The target was NADH dehydrogenase from Nitrososphaerota, possibly a single domain of it, with this sequence: MSTKREDILDVAYFIRDELGYDHAESVAGVDYPDSKEIEIVYHLSSYTDEQKESQILSLATRVPREDIPHPGKDRSRTPTLRDVFYSVEFHERECFEMFGVYFEGHPDNRRLLLPEDWADIPPFRKDFKIKGR

The starting antibody Fv, numbered sequentially along each chain, was: VH: DVQLQESGPSLVKPSQTLSLTCSVTGDLISILRLSWIRKFPGNRLEYMGYVDYDGSTFYNPSLKSRISITRDTSKNQYYLDLNSVTTEDTATYYCANGSMVYWGQGTLVTVSA VL: DIVLTQSPATLSVTPGNSVSLSCRASQSVHRDLHWYQQKSHESPRLLIKYASRLNSGIPSRFSGSGSGTDFTLSINSVETEDFGMYFCQQLLGKPRTFGGGTKLEIK

The two are predicted to dock like this:
């Protein structure tokens, strides 16, 4: 299931409160340099409904991909889903760090895994290069 | 647009089963989880439970042994059964969707000898 | 169960003035809190969803704020049609629970 980033918060609440998928198993980023987009995919499940055991619902959105990223200050941004699926807090920080996608309203939009002095482009973008190679 | 309407008896004797129907009309795709809520005299509201489109249920633990929520998808109707009622079950009963945006008008049920 | 405590129990206001209603949760409900208005012999009307999101068709004089355990419903320039009961409701815990309500009445 894909939706515009303007609608993703409303769609996420519907999936949780009307369809009963109340847990996010993972959040993945996908870099599309050719279409100048980054895709964010939430993999949703239910912790409270045994009939939904093993059922995963994917909720995806796309954000603009900047040629020269300025994470937190450019158009690569989407609303956080942390208020809908509280388990995504860490996963969204990973996406911010690795893809440069800013999650608006996230309580801790900062780097988690990369060294504090990291200055290069987000490392999971397809145009990332290891220096000297 | 979607509309919800509760129906059933307004008077039930103690020890009997309270049975109510919620009828759904309009945009039925908007209703995938149906909740029951009741309002006691004195303005106290209690969430009773729900049934989902796939048959999954949740019941408030305070009512677990007495409550049953079911559905008939061919009639777009949802049912509340509350067993072994007492005067403490006198309330206005409402149905609502999962996000509780759409509510029925409510039906008053009095439990009295 | 998560207990929601609303205060004050009754609030008297002259139309045109602004008011704030409080809802306090016994434990964090994050932002999973709704505000309802209920007039005599009517069903609850959803005003504010998820702490601060105005429901469709609700006048902009209504607003909500807060997260965690402390929540506020604000009404700017109260109109005569606003008098009635106001309830908060949390959706994080199971069962979902409601506050005891605040009665808004004409002064």
């Amino acid at each position: 299931m894909s939706t515009k980033r303007e609608d993703i918060l409303d769609v996420a609440y519907f999936i949780r409160d009307e369809l009963g998928y109340d847990h996010a198993e993972s959040v993945a980023g996908v870099d599309y340099p050719d279409s100048k987009e980054i895709e964010i995919v939430y993999h949703l499940s239910s912790y409270t409904d045994e009939q939904k055991e093993s059922q995963i619902l994917s909720l995806a959105t796309r954000v603009p991909r900047e040629d020269i990223p300025h994470p937190g200050k450019d158009r690569s941004r989407t609303p956080t889903l942390r208020d809908v699926f509280y388990s995504v807090e860490f996963h969204e920080r990973e996406c911010f760090e690795m893809f440069g996608v800013y999650f608006e309203g996230h309580p801790d939009n900062r780097r988690l895994l990369l060294p504090e002095d990291w200055a290069d482009i987000p490392p999971f973008r397809k145009d990332f290069k290891i220096k000297g190679r | 647009d979607v509309q919800l309407q509760e129906s059933g008896p307004s008077l039930v004797k103690p020890s009997q089963t309270l049975s109510l129907t919620c009828s759904v009309t309009g945009d039925l795709i908007s209703i995938l989880r149906l909740s029951w809520i009741r309002k006691f005299p004195g303005n106290r509201l209690e969430y009773m439970g729900y049934v989902d489109y796939d048959g999954s249920t949740f019941y408030n633990p305070s009512l677990k042994s007495r409550i049953s929520i079911t559905r008939d998808t061919s009639k777009n109707q949802y049912y509340l059964d509350l067993n072994s009622v007492t005067t403490e079950d006198t309330a206005t009963y409402y149905c609502a969707n999962g996000s509780m945006v759409y509510w029925g008008q409510g039906t008053l049920v009095t439990v009295s000898a | 169960d998560i207990v929601l405590t609303q205060s004050p129990a009754t609030l008297s206001v002259t139309p045109g003035n602004s008011v704030s209603l409080s809802c306090r949760a016994s434990q964090s409900v994050h932002r999973d809190l709704h505000w309802y208005q209920q007039k005599s012999h009517e069903s609850p009307r959803l005003l504010i969803k998820y702490a601060s999101r105005l429901n469709s068709g609700i006048p902009s004089r209504f607003s909500g704020s807060g997260s965690g355990t402390d929540f506020t419903l604000s009404i700017n320039s109260v109109e005569t049609e606003d008098f009635g009961m106001y309830f908060c409701q949390q959706l994080l815990g199971k069962p979902r629970t409601f506050g005891g309500g605040t009665k808004l009445e004409i002064k």

Nothing here was measured experimentally; all structures and effects on binding are computational predictions.

Introducing heavy I31V into the binder raised its predicted affinity for the target. Ile31, in CDR-H1, had only grazed the target's Glu18, and valine, one carbon smaller, did the same. The new contact arose elsewhere, as heavy Asn97 packed against Glu18 in addition to hydrogen bonding with it. The smaller side chain may have let the loops settle around this glutamate, although the contacts at position 31 did not themselves explain the gain. This design became the current lead.

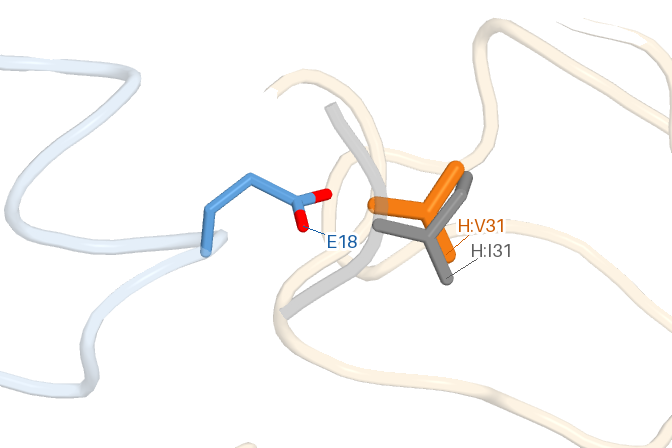
Heavy I31V beside target Glu18, with the old side chain in gray, the new one in orange and target residues in blue. Only one of the repeated predictions is pictured each time, with dashes for its possible hydrogen bonds; a bond that most other predictions lack is treated as absent in the text.

For heavy R33A, the predicted outcome was a large loss of affinity. Arg33 of CDR-H1 had engaged the target's Glu18 through both a backbone hydrogen bond and side-chain packing. Alanine preserved the hydrogen bond but lost the packing. The long arginine side chain therefore seemed important, perhaps also because it placed a positive charge near an acidic part of the target. The substitution was discarded.

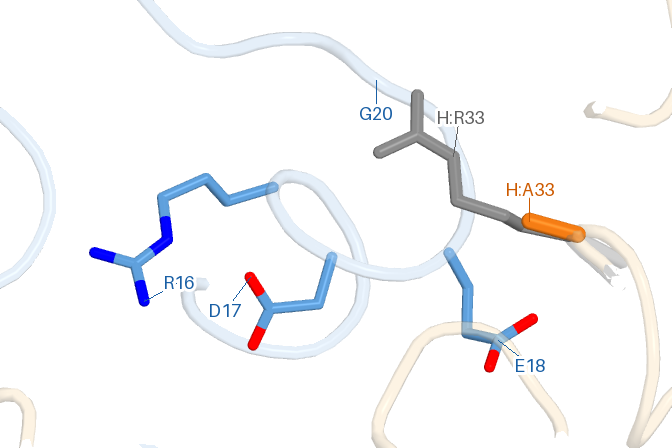
Heavy R33A with target Arg16, Asp17, Glu18 and Gly20.

The heavy S56R mutant was expected to bind the target less avidly than the current lead. In CDR-H2, Ser56 had formed a hydrogen bond with the target's Asp49, whereas arginine packed against that residue and formed a salt bridge with it. An added ion pair does not guarantee a gain, because charged groups must shed water and a long side chain must give up flexibility. Such costs may have outweighed the new contacts, and serine was retained.

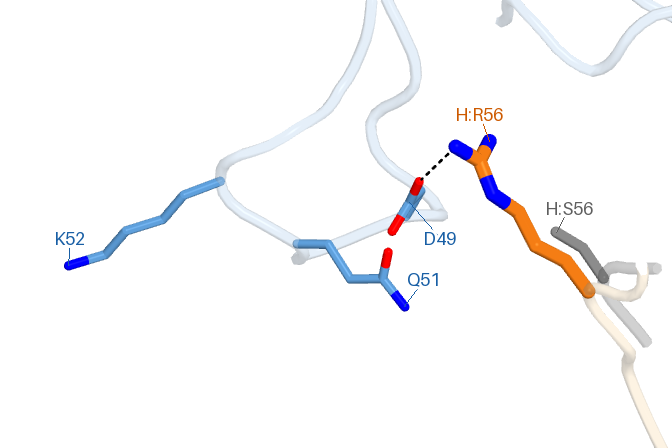
Heavy S56R with target Asp49, Gln51 and Lys52.

Judged against the current lead, light D32H conferred greatly diminished binding in the prediction. Asp32 of CDR-L1 had formed a salt bridge with the target's Arg16. Histidine instead packed against target Arg16 and Val84 and hydrogen bonded to the backbone of Asp83. Elsewhere, the backbone of light Leu91 gained a hydrogen bond to Arg16, and light Arg96 formed a salt bridge with target Asp17. These additions apparently could not compensate for removing the carboxylate beside Arg16, so aspartate stayed.

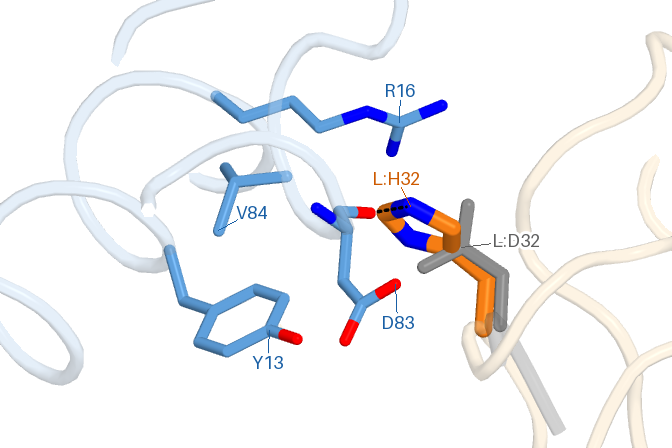
Light D32H with target Tyr13, Arg16, Asp83 and Val84.

The next design combined heavy L32Q, R33E and S56I with light K94T, and here predicted binding fell sharply. No reliable bound arrangement emerged, so the new contacts were unknown. Previously, heavy Leu32 had packed against target Phe14, Glu18 and Leu19, heavy Arg33 had lain against Glu18, and heavy Ser56 had bonded to Asp49. Light Lys94 had only brushed target Thr48. Placing a negative charge beside Glu18 through R33E was a plausible cause, consistent with the alanine result, but the effects could not be separated. None of these substitutions was kept.

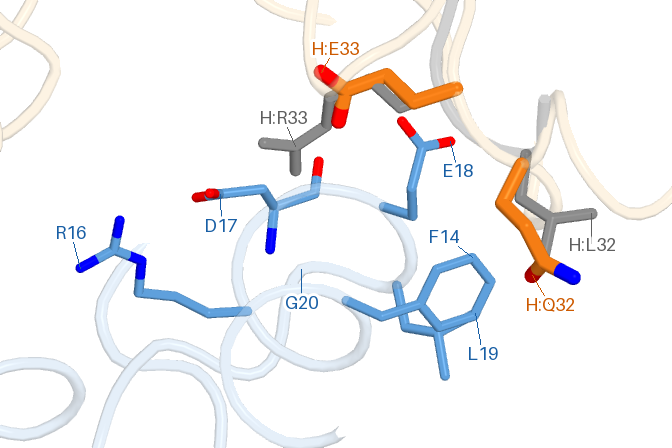
Heavy L32Q and R33E laid onto the earlier design's pose, with target Phe14, Arg16, Asp17, Glu18, Leu19 and Gly20.

Introducing heavy G98H greatly lowered the predicted affinity. Gly98 of CDR-H3 had hydrogen bonded through its backbone to the target's Glu18, as had its neighbor, heavy Ser99. The histidine variant could not be placed on the target with confidence. Glycine permits close approach and backbone angles that are difficult for other residues, so a bulky ring may have crowded Glu18 or distorted the loop holding it. The current lead was unchanged.

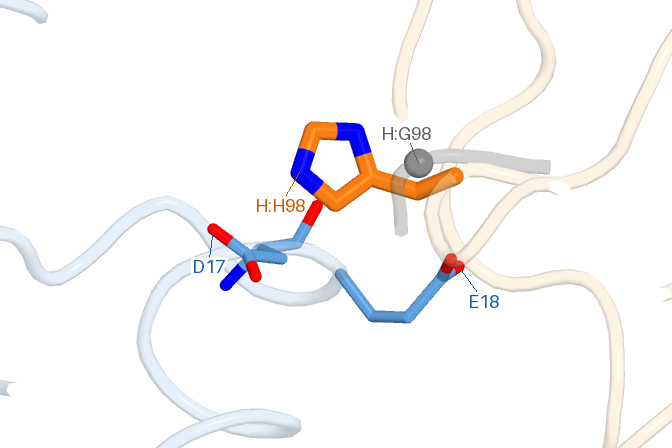
Heavy G98H laid onto the earlier design's pose, with target Asp17 and Glu18.

For heavy L32G, the predicted outcome was a gain of affinity. The substitution removed the leucine's packing against target Phe14, Glu18 and Leu19 but preserved its backbone hydrogen bond to Glu18. Meanwhile, the main chain of heavy Arg33 gained a hydrogen bond with the main chain of Glu18. Glycine may have allowed CDR-H1 to adopt a slightly different shape, which in this background more than repaid the lost packing. This design became the current lead, carrying both I31V and L32G.

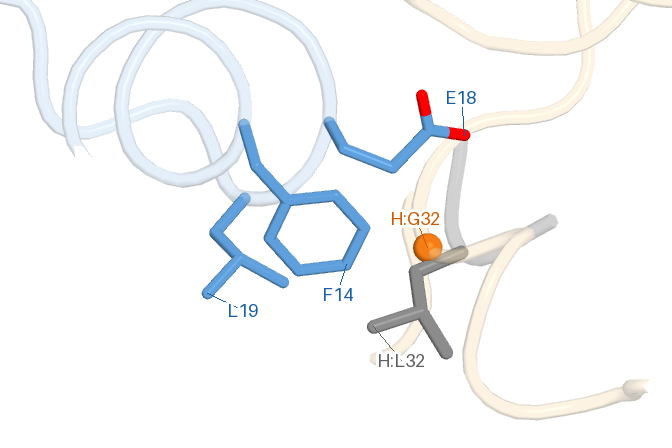
Heavy L32G with target Phe14, Glu18 and Leu19.

The heavy D54L mutant was expected to bind about as well as the current lead. Asp54 of CDR-H2 had occupied a mixed environment, forming a salt bridge with target Lys52 while lying close to the like-charged Asp49. Leucine removed both interactions, packed against target Gln51 and Lys52, and made a backbone hydrogen bond to Gln51. Heavy Ser56 also bonded to Gln51, and heavy Arg33 to the backbone of target Asp17. Relief of repulsion and the new contacts probably offset the lost salt bridge. With no clear advantage, leucine was not adopted.

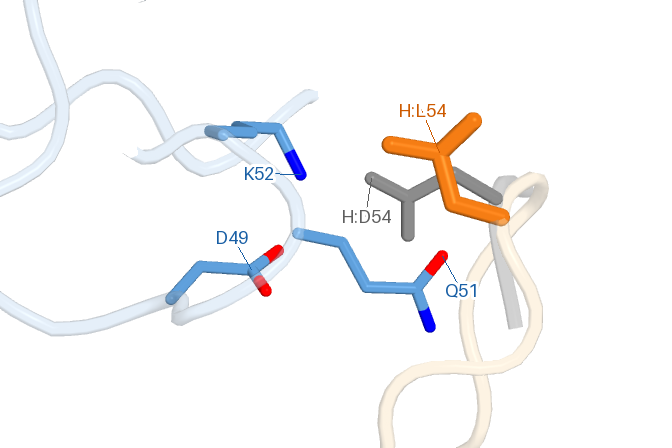
Heavy D54L with target Asp49, Gln51 and Lys52.

Judged against the current lead, heavy I29H, S30L and V101F together with light P95L conferred improved predicted binding. Before and after substitution, heavy position 29 only skimmed target Phe14, and position 30 only skimmed Phe14 and Glu18. Heavy 101 and light 95, in the third CDR of each chain, made no persistent target contact. However, light Lys94 now packed against target Thr48 and hydrogen bonded to its backbone. Replacing the adjacent proline may have freed CDR-L3 to make this approach, but no substitution could be credited individually. All four were carried forward in the current lead.

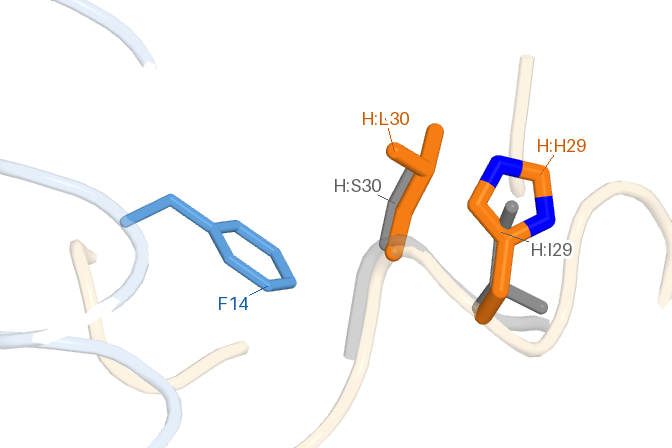
Heavy S30L and I29H with target Phe14.

Heavy V31P was then combined with light D32E, Y50F and L91I, and here binding was predicted to drop steeply. Light Glu32 preserved the salt bridge to target Arg16. Light Phe50, in CDR-L2, still packed against target Tyr13 but lacked the hydroxyl that had bonded to Asp17. Heavy 31 and light 91 remained marginal contacts. Although heavy Ser56 gained a hydrogen bond to target Gln51, light Arg31 and Arg53 lost their packing against target Asp83 and Leu9, respectively. The missing hydroxyl, the longer acid or the rigid proline could each have contributed, and the combination was set aside.

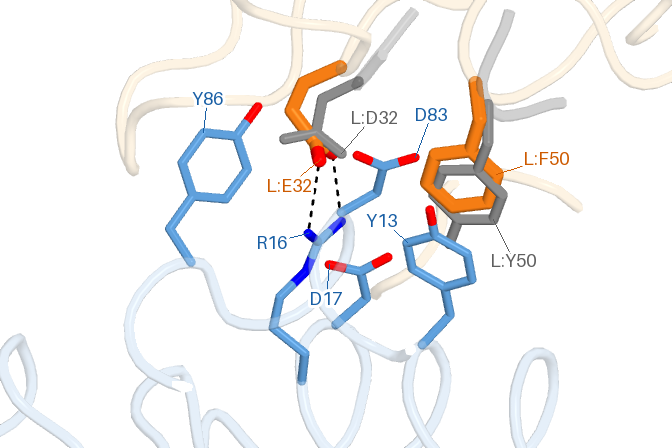
Light D32E and Y50F with target Tyr13, Arg16, Asp17, Asp83 and Tyr86.

Introducing heavy V31F and D54Q with light H30M and D32I lowered the predicted affinity. Heavy Phe31 touched target Phe14 and Glu18 only lightly, while heavy Gln54 replaced the aspartate's charge interactions with hydrogen bonds to target Lys52 and Gln55. Light Met30 kept the histidine's packing against target Tyr86 and added Asp83. Light Ile32 packed against target Arg16 but could not form a salt bridge. Heavy Arg33 exchanged its main-chain bond with the Glu18 backbone for a bond to the Asp17 backbone, and heavy Ser56 and Ser99 added contacts with target Gln51 and Glu18, respectively. Loss of the Arg16 salt bridge was a reasonable suspect, as with D32H, though it was not isolated here. The current lead was retained.

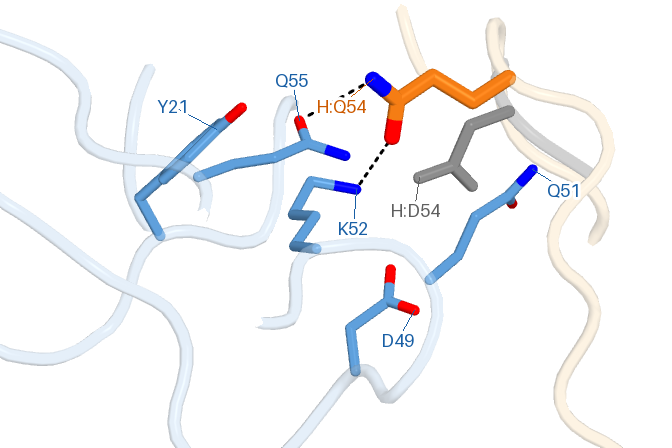
Heavy D54Q with target Tyr21, Asp49, Gln51, Lys52 and Gln55.

For heavy L30F, D54P and N97S combined with light Y50V, the predicted outcome was a large loss of affinity. Heavy Phe30 remained peripheral, and heavy Pro54 gave up the salt bridge to target Lys52 and scarcely reached Gln51. Heavy Ser97 kept the hydrogen bond to target Glu18 without the asparagine's packing. Light Val50 packed against target Tyr13 but lost the bond to Asp17. The binder also shifted on the target, with heavy Tyr53 losing its packing against Leu19 and Lys52, and heavy Ser56 its bond to Asp49. Proline may have distorted CDR-H2, but several contacts had changed at once. The design was discarded.

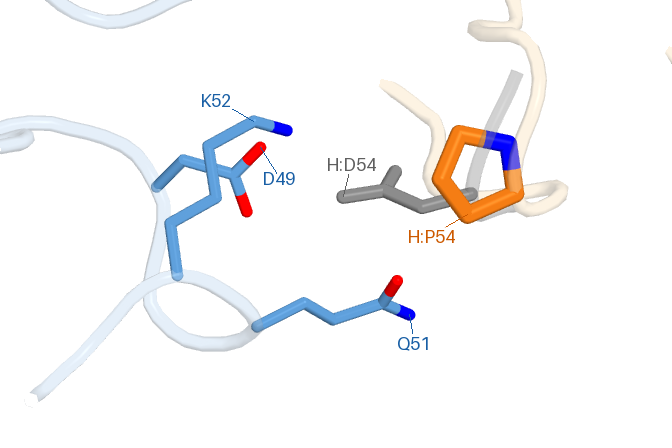
Heavy D54P with target Asp49, Gln51 and Lys52.

The heavy G32L mutant, a reversion to the starting residue, was expected to bind much as the current lead did. Leucine recovered its packing against target Phe14, Glu18 and Leu19, while the bond between the backbones of heavy Arg33 and Glu18 disappeared. The two arrangements seemed roughly equivalent in this background, suggesting that the earlier advantage of glycine depended on the surrounding sequence. Glycine was kept.

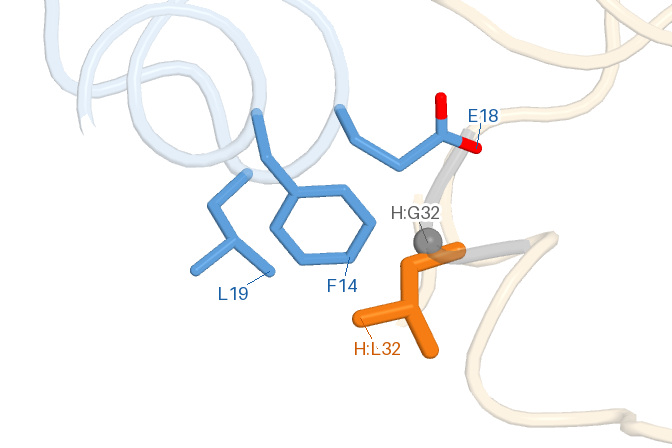
Heavy G32L with target Phe14, Glu18 and Leu19.

Judged against the current lead, heavy D54T conferred no appreciable change in predicted binding. Threonine lost both the attraction to target Lys52 and the repulsion from Asp49, and hydrogen bonded to Gln51 instead. As with leucine at this position, heavy Ser56 bonded to Gln51 and heavy Arg33 to the backbone of target Asp17. These changes again appeared to balance, and aspartate remained.

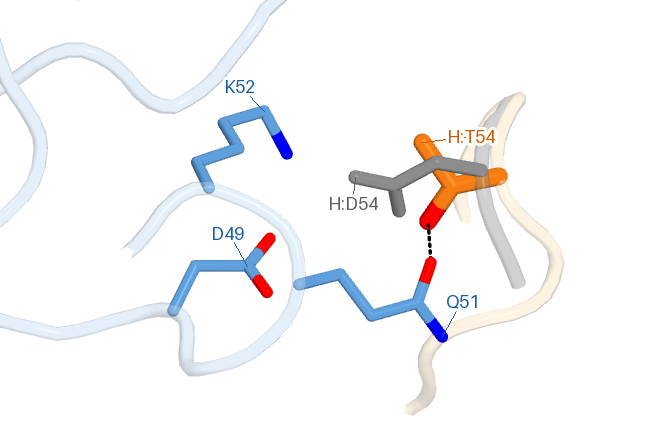
Heavy D54T with target Asp49, Gln51 and Lys52.

The best design overall carried heavy I29H, S30L, I31V, L32G and V101F and light P95L. Its interface was modelled with confidence, and it was predicted to bind far better than the starting antibody. Its sequence was: VH: DVQLQESGPSLVKPSQTLSLTCSVTGDLHLVGRLSWIRKFPGNRLEYMGYVDYDGSTFYNPSLKSRISITRDTSKNQYYLDLNSVTTEDTATYYCANGSMFYWGQGTLVTVSA VL: DIVLTQSPATLSVTPGNSVSLSCRASQSVHRDLHWYQQKSHESPRLLIKYASRLNSGIPSRFSGSGSGTDFTLSINSVETEDFGMYFCQQLLGKLRTFGGGTKLEIK

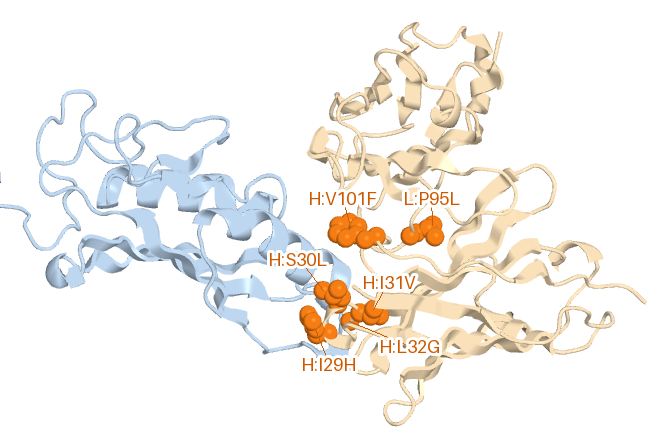
The final complex, with the target in pale blue, the binder in pale orange and the side chains that differ from the start as orange spheres.

The predictions favored a binder that held the target's Glu18 closely, using the backbones of heavy residues 32, 33, 98 and 99 and the side chains of heavy Arg33 and Asn97. Position 33 called for the long, basic arginine over alanine, and position 98 for glycine over a bulky ring. Valine was preferred to isoleucine at heavy 31, while glycine or leucine could serve at heavy 32. In CDR-H2, Asp52 and Tyr53 met target Lys52, and position 56 favored a small hydroxyl over arginine beside Asp49. Heavy 54 accepted aspartate, leucine or threonine.

On the light chain, the favored arrangement paired Asp32 with target Arg16 and placed Tyr50 against Tyr13, with its hydroxyl bonded to Asp17. Light Arg31 and Arg53 complemented target Asp83 and Asp10, and light Lys94 reached Thr48. The predictions argued against removing the charge at light 32 and, less certainly because they were tested only in combinations, against an acid at heavy 33, proline at heavy 54 or loss of the light Tyr50 hydroxyl. Predicted gains came from preserving these polar contacts while adjusting the loop residues around them.